The target is a sigma factor from Actinomycetes, a member of the protein family that directs bacterial RNA polymerase to promoters, and the sequence used here may represent a single domain. The site is a helical surface that combines nonpolar and charged side chains. The binder is a 120-residue nanobody (VHH).

Target sequence: MGEGQVGAAEPFDHGIFVDPATEAYVAHRNLLFTVAYEMLGSAADAEDVLQETWLRWAGVDLGTVRDQRAYLVRIVTRQALMR

Starting nanobody: EVQLAESGGGLVEPGGSLRLSCAASGRTSGIDIMGWGRQAPGKQRELVATIFRDGIAFYVDSVKGRFTISRDNAKNTVYLQMNSLKPEDTAVYYCNALLFFGPDDVRSSWGQGTQVTVSS

Modelled complex:
Amino acid sequence: MGEGQVGAAEPFDHGIFVDPATEAYVAHRNLLFTVAYEMLGSAADAEDVLQETWLRWAGVDLGTVRDQRAYLVRIVTRQALMR
Amino acid sequence: EVQLAESGGGLVEPGGSLRLSCAASGRTSGIDIMGWGRQAPGKQRELVATIFRDGIAFYVDSVKGRFTISRDNAKNTVYLQMNSLKPEDTAVYYCNALLFFGPDDVRSSWGQGTQVTVSS
Repeated sequence: MGEGQVGAAEPFDHGIFVDPATEAYVAHRNLLFTVAYEMLGSAADAEDVLQETWLRWAGVDLGTVRDQRAYLVRIVTRQALMR
Repeated sequence: EVQLAESGGGLVEPGGSLRLSCAASGRTSGIDIMGWGRQAPGKQRELVATIFRDGIAFYVDSVKGRFTISRDNAKNTVYLQMNSLKPEDTAVYYCNALLFFGPDDVRSSWGQGTQVTVSS
């Protein structure tokens, strides 16, 4: 596995299956960073929280999620509190 | 644009209780997430609890089971019920609001703080 590139799923892979969890996370990454940064006041802490947010999100059963944006905002908020 | 006014702090004995309030005023229509942080002497400010408009709440582990956050959306007011207080809870408590104005436009507002002192 290569490092320094996008994760296990490539966000620009046209015509190739992209995991739905990865699509949702990538679509909201800027929002999640901003929420974490506004809560913590540190870009480095916000980046760490985003990594933890992805890990939690990857384990979520997407079929149970009514609003992916709101759900992700709740995860990032919880992870910011756990610092 | 948004002003946050905390109240309810004071001196209390270990094991006691306090209820903090924070009223938001001004341009409050963008407020989605409210919460509390605290700063003890010589320490960095830490988040304590948050609450969403629909009432879902999260807590830092050190206060779970002792503190309860709640909100009254009609009054734009958030409360922190603090029970079983310990000396370690001594801090200035700050009210916080996150305002959402657009897809990536999130801004925060913090109050001036209210002192909570737990000592015998």

Residues are numbered sequentially along each chain, not by an antibody scheme. All structures and binding effects below come from computational prediction and are plausible estimates, not measurements.

One stretch of the target site presents Leu31, Thr34, Val35, Glu38, Met39 and Leu40, and another presents Arg69, Val73, Arg74, Thr77, Arg78, Ala80 and Leu81. The starting nanobody meets the first mainly with CDR3 and the second mainly with CDR2, while its framework residue Leu47 reaches both. Each mutant carries one nanobody substitution and is compared with the incumbent, the best design up to that point, which is initially the starting sequence.

Phe101Leu, in CDR3, is predicted to boost binding, and the mutant becomes the incumbent. Neither the aromatic ring nor the smaller leucine makes a lasting contact with the target, so the contacts do not explain the gain. An indirect effect on the shape of the loop is possible.

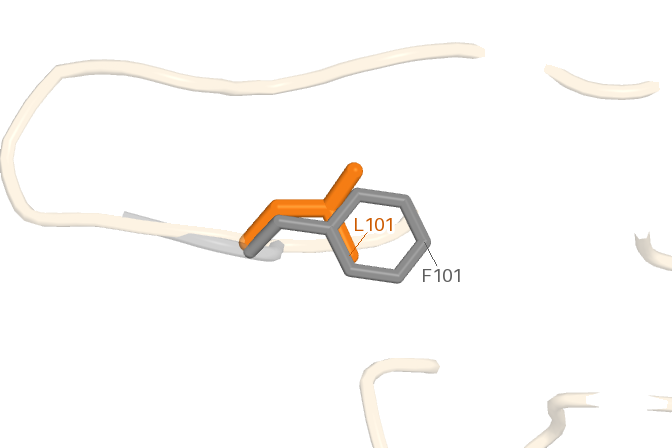
Phe101Leu, with no target residue near enough to draw; in the close-ups the old side chain is gray, the new one orange and target residues blue. Only one of the repeated predictions is pictured each time, with dashes for its possible hydrogen bonds; only those that persist from model to model count as bonds in the text.

With Ile33Lys, in CDR1, computed binding goes down sharply. The isoleucine only grazes the target's Val73 and Thr77, and the lysine mutant cannot be placed reliably on the target. A plausible reason is that a positive charge is costly to bury in these largely nonpolar surroundings.

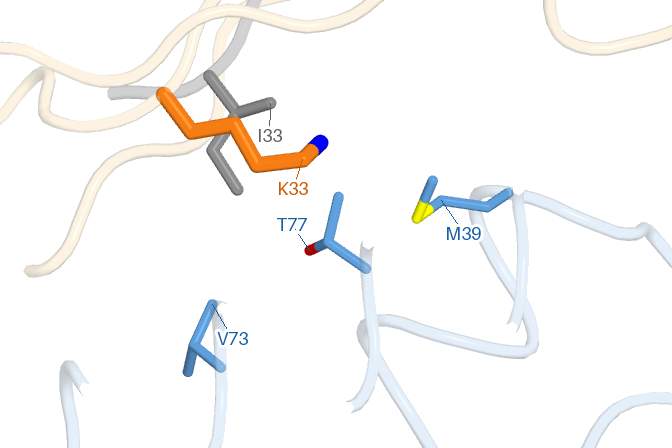
Ile33Lys, shown with target residues Met39, Val73 and Thr77.

Ser108Arg, in CDR3, is strongly disfavored by the calculation. The serine lies against the target's Glu38 and hydrogen-bonds to it through both backbone and side chain. Although arginine could in principle pair with a glutamate, the mutant has no well-defined binding mode, which suggests that there is too little room for so long a side chain.

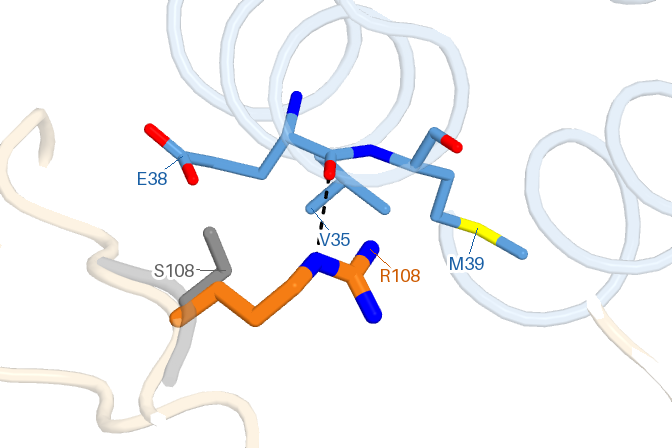
Ser108Arg, shown with target residues Val35, Glu38 and Met39.

For Ser108Thr, predicted binding is weaker. Threonine keeps the backbone hydrogen bond and still rests against the target's Glu38, but the side-chain hydrogen bond disappears. Since the hydroxyl group is still present, the likely difficulty is the added methyl group, which may crowd a close approach between the two chains.

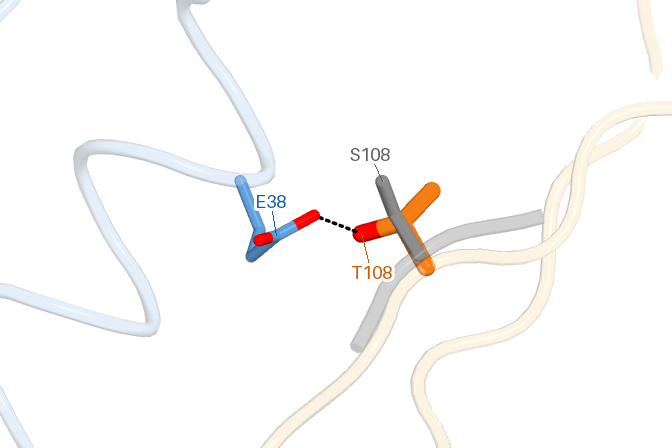
Ser108Thr beside target residue Glu38.

Phe100Ile, in CDR3, is predicted to diminish binding. The phenylalanine covers the target's Leu31 and Val35, whereas isoleucine contacts Val73 instead, and the backbone hydrogen bond from nanobody Ser108 to target Glu38 is also lost. Hydrophobicity alone seems insufficient: the shorter, branched side chain apparently cannot fill the ring's place, and the loop may shift as a result.

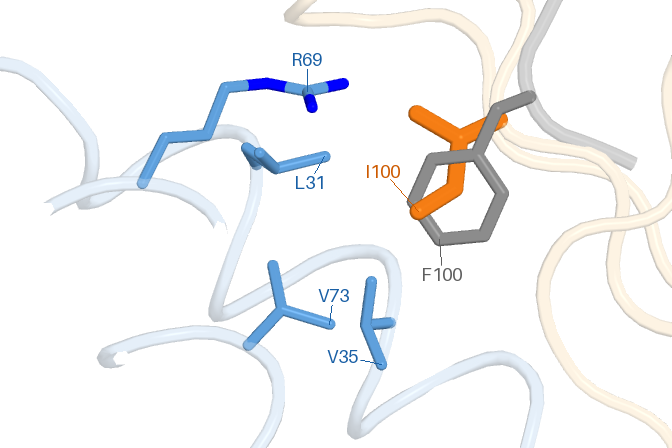
Phe100Ile, shown with target residues Leu31, Val35, Arg69 and Val73.

With Ser29Phe, in CDR1, computed binding goes up, and this substitution joins Leu101 in the incumbent. A small polar side chain becomes a large aromatic one, yet neither engages the target consistently. The contacts therefore offer no explanation for the improvement.

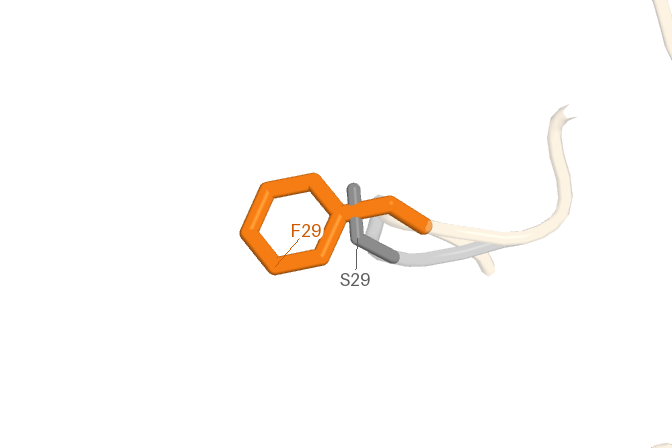
Ser29Phe, with no target residue close enough to be drawn.

Predicted binding is much weaker for Phe52Leu, in CDR2. The phenylalanine sits against the target's Val73, Arg74 and Thr77, and with leucine the model finds no convincing arrangement of the complex. A broad, flat ring can cover both small side chains and part of an arginine, and leucine probably offers too little surface to do the same.

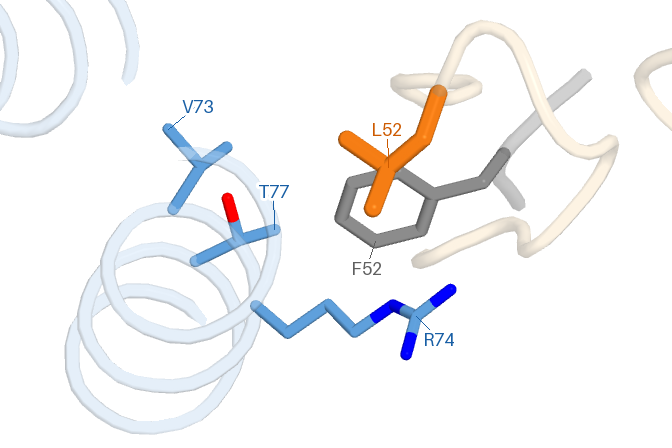
Phe52Leu, shown with target residues Val73, Arg74 and Thr77.

The calculation heavily disfavors Asp104Gln, in CDR3. In the starting design, the aspartate contacts the target's Asn30 and hydrogen-bonds to the backbone of Leu31, but in the incumbent it merely brushes these residues and Thr34. The glutamine mutant has no dependable placement. Such light contacts hardly account for the loss, although the short, charged side chain may help shape the loop or complement a generally positive site.

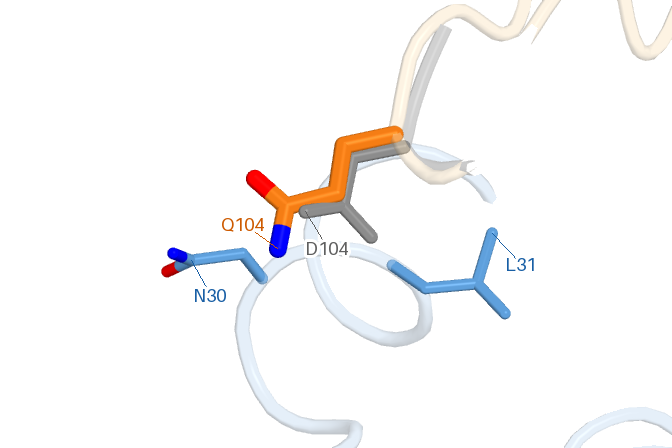
Asp104Gln, shown with target residues Asn30 and Leu31.

Computed binding goes down with Pro103Tyr, also in CDR3. The proline's backbone accepts a hydrogen bond from the target's Arg69. Tyrosine loses this bond and makes only glancing contact with Ala27, Leu31 and Arg69. The bulky ring may move the backbone out of position without gaining useful packing in return.

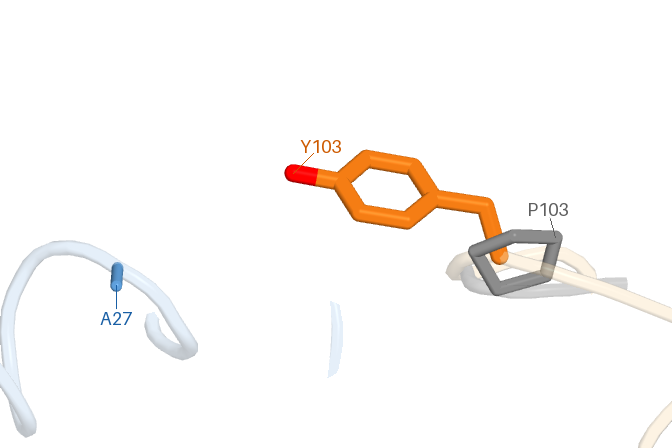
Pro103Tyr beside target residue Ala27.

Ser108Gly is favored by the calculation and is carried forward with Phe29 and Leu101. Glycine gives up the serine's side-chain interactions with the target's Glu38 but keeps the backbone hydrogen bond. New contacts appear in the nanobody framework: Leu47 reaches target Leu40, and Trp110 both hydrogen-bonds to the backbone of Glu38 and lies against Met39. Removing the side chain seems to let the nanobody settle closer. This also suggests that threonine suffers from its bulk more than from the missing hydrogen bond.

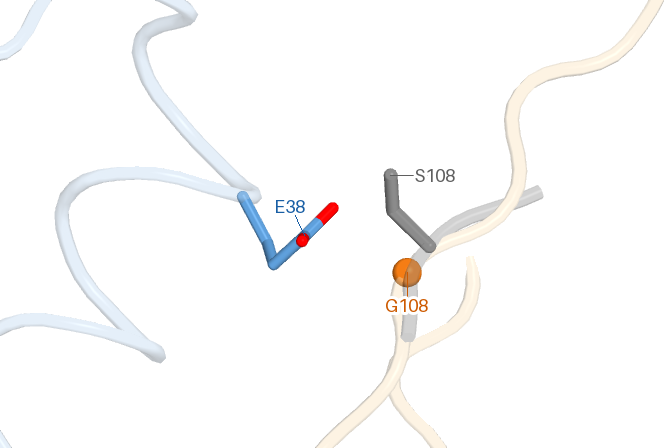
Ser108Gly beside target residue Glu38.

Pro103Val leaves predicted binding essentially unchanged, and the incumbent retains proline. Valine preserves the backbone hydrogen bond to the target's Arg69. Taken with the tyrosine mutant, this implies that the proline ring is dispensable as long as a compact residue keeps the backbone within reach of the arginine.

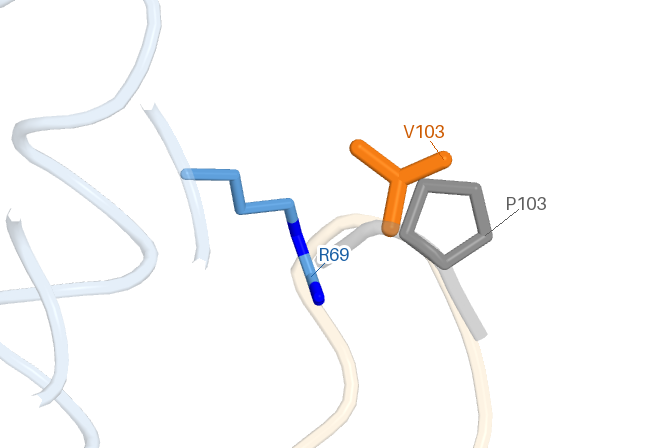
Pro103Val beside target residue Arg69.

Thr50Trp, in CDR2, is predicted to diminish binding greatly. Threonine contacts the target's Thr77 and Leu81, and tryptophan keeps both while extending to Met39. However, nanobody Leu98 loses its contacts with Val35 and Met39, and Trp110 also parts from Met39. The large indole appears to act as a wedge, making its own contact at the expense of the packing around it.

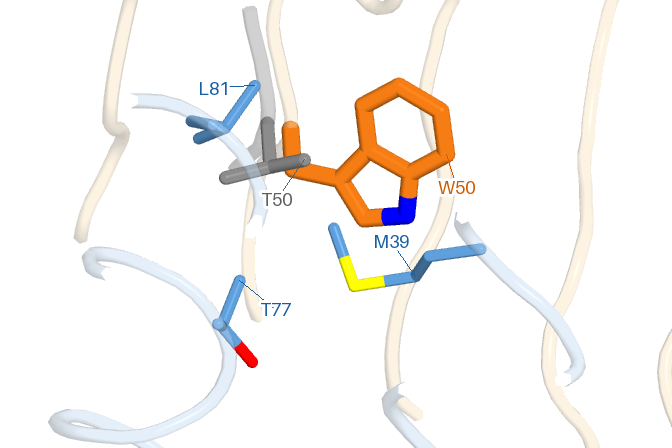
Thr50Trp, shown with target residues Met39, Thr77 and Leu81.

For Asp54Gln, in CDR2, computed binding drops steeply. The aspartate forms a salt bridge with the target's Arg74, while the neutral glutamine finds no stable partner. Nanobody Phe58 also loses contact with Arg74, and Trp110 with Met39. The charge pair probably contributes both directly and by holding the flexible arginine where the neighboring CDR2 residues can pack against it.

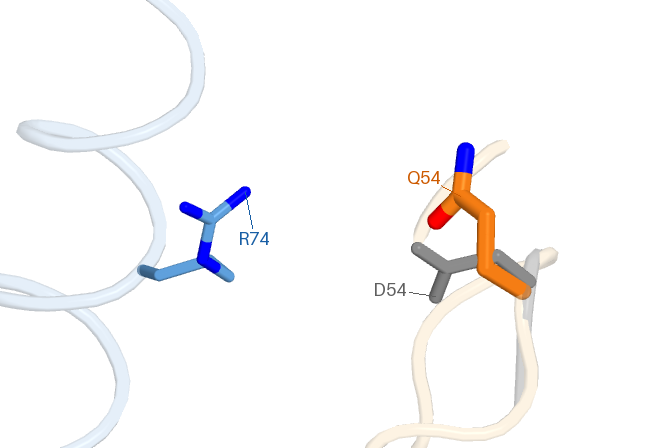
Asp54Gln beside target residue Arg74.

Val106Leu, in CDR3, makes predicted binding much weaker. Valine fits against the target's Thr34 and Val35, and leucine additionally reaches Leu31. At the same time, nanobody Leu98 separates from Met39, and Gly108 loses its backbone hydrogen bond to Glu38. Even a slightly longer side chain seems to lift this part of the loop off the helix, so an added hydrophobic contact need not be a net gain.

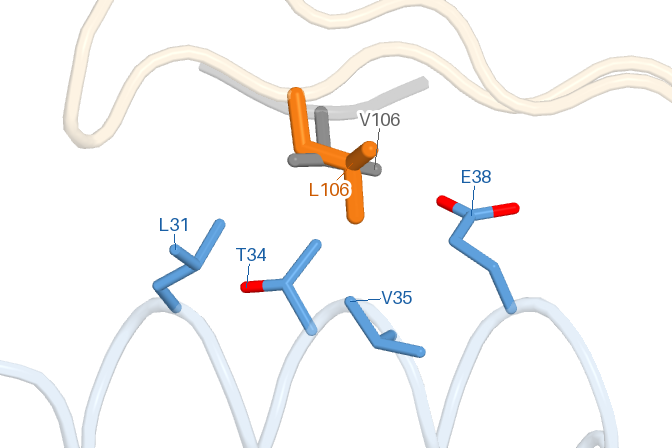
Val106Leu, shown with target residues Leu31, Thr34, Val35 and Glu38.

Phe100Gly is strongly disfavored in the calculation. It removes the ring that covers the target's Leu31 and Val35, and the position of the nanobody becomes uncertain. Glycine offers no side-chain packing and may also loosen the loop. Together with the milder loss for isoleucine, this points to a need for a large nonpolar surface here.

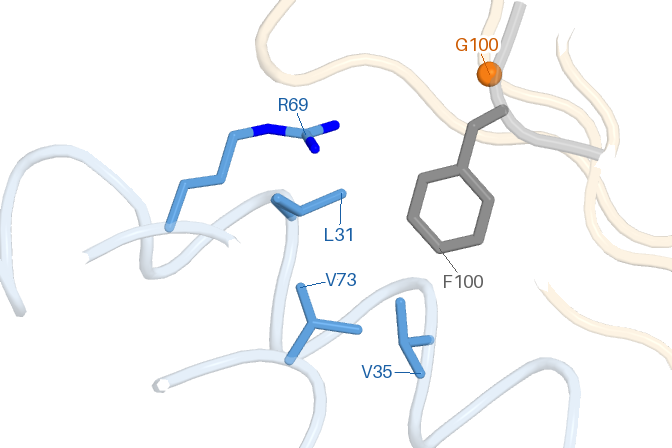
Phe100Gly, shown with target residues Leu31, Val35, Arg69 and Val73.

With Ile33Met, computed binding stays about level, and the substitution is not adopted. Where isoleucine only skims the target's Val73 and Thr77, methionine packs against Val35, Met39 and Thr77, and nanobody Phe58 gains a contact with Thr77. The extra contacts bring no evident benefit. Still, tolerance of this long, neutral side chain supports the inference that lysine is penalized for its charge more than for its length.

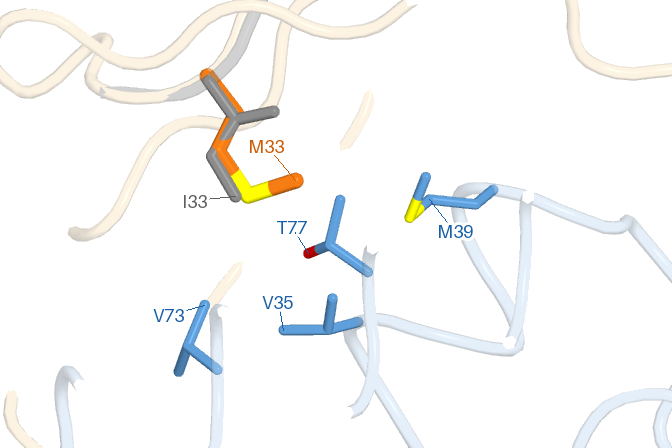
Ile33Met, shown with target residues Val35, Met39, Val73 and Thr77.

Gly108Asn is predicted to diminish binding severely. The glycine hydrogen-bonds through its backbone to the target's Glu38, whereas the asparagine mutant yields no trustworthy model of the complex. The amide's capacity for hydrogen bonding apparently cannot offset its size. Across this position, the predictions favor glycine, then serine, then threonine, with asparagine and arginine far behind, as expected for a tight space.

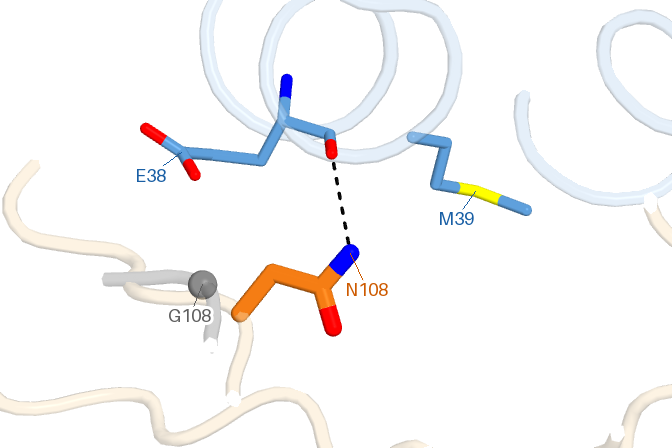
Gly108Asn, shown with target residues Glu38 and Met39.

Computed binding falls markedly with Leu98Ser, in CDR3. The leucine nestles among the target's Val35, Glu38 and Met39, and the serine mutant cannot be positioned with confidence. A small polar side chain would presumably leave this mostly hydrophobic patch uncovered and create a gap in the interface.

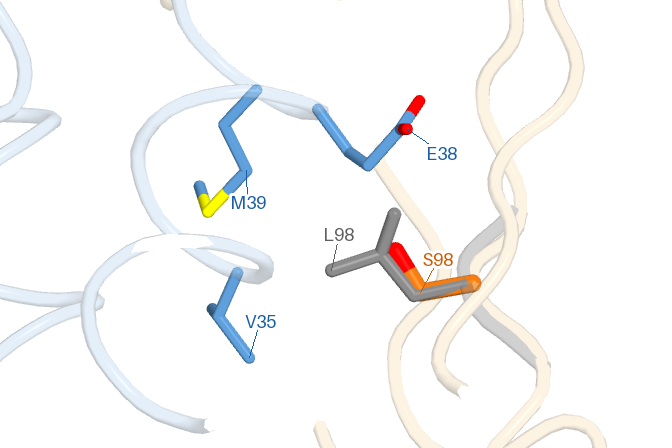
Leu98Ser, with the mutant superimposed on the incumbent's pose, shown with target residues Val35, Glu38 and Met39.

The best design overall is Ser29Phe/Phe101Leu/Ser108Gly. Its predicted binding is much stronger than that of the starting nanobody, and its interface is modelled with moderate confidence.

Final nanobody: EVQLAESGGGLVEPGGSLRLSCAASGRTFGIDIMGWGRQAPGKQRELVATIFRDGIAFYVDSVKGRFTISRDNAKNTVYLQMNSLKPEDTAVYYCNALLFLGPDDVRGSWGQGTQVTVSS

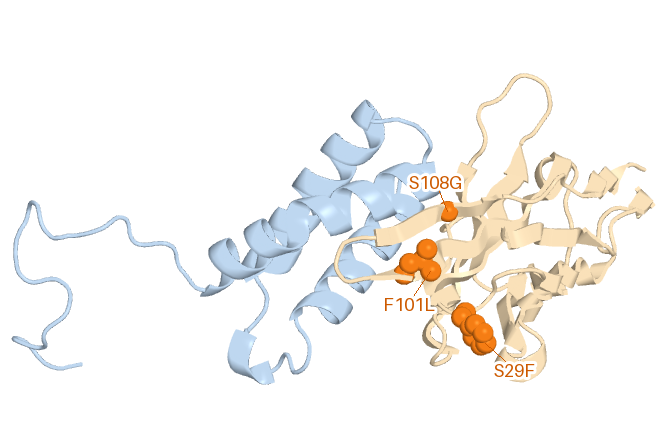
The whole final complex, with the target in pale blue, the nanobody in pale orange and the side chains that differ from the start as orange spheres.

Against this target, the predictions favor closely fitted nonpolar packing supported by a few polar anchors. On the stretch from target Leu31 to Met39, the preferred CDR3 has a large aromatic residue at position 100 over Leu31 and Val35, a leucine at 98 against Val35, Glu38 and Met39, and a compact valine at 106 against Thr34 and Val35. Glycine is best at 108, where the backbone bonds to Glu38 and the absence of a side chain appears to bring framework Leu47 and Trp110 closer to the target.

On the other stretch, the predictions favor an aromatic ring at nanobody position 52 over target Val73, Arg74 and Thr77, an acidic residue at 54 to pair with Arg74, and a small residue at 50 against Thr77 and Leu81. Nanobody Ile56 and Phe58 add packing around Arg74, although neither is varied here. Proline or valine at 103 maintains the backbone bond to target Arg69, and isoleucine or methionine is acceptable at 33. Phe29, Leu101 and Asp104 are also preferred, for reasons the contacts leave unclear.

The calculations argue against added bulk at nanobody positions 50, 103, 106 and 108, smaller side chains at 52, 98 and 100, a positive charge at 33, and replacement of the aspartate at 54 or 104 with neutral glutamine. In these models, keeping the existing packing and backbone hydrogen bonds in place counts for more than reaching an additional target residue.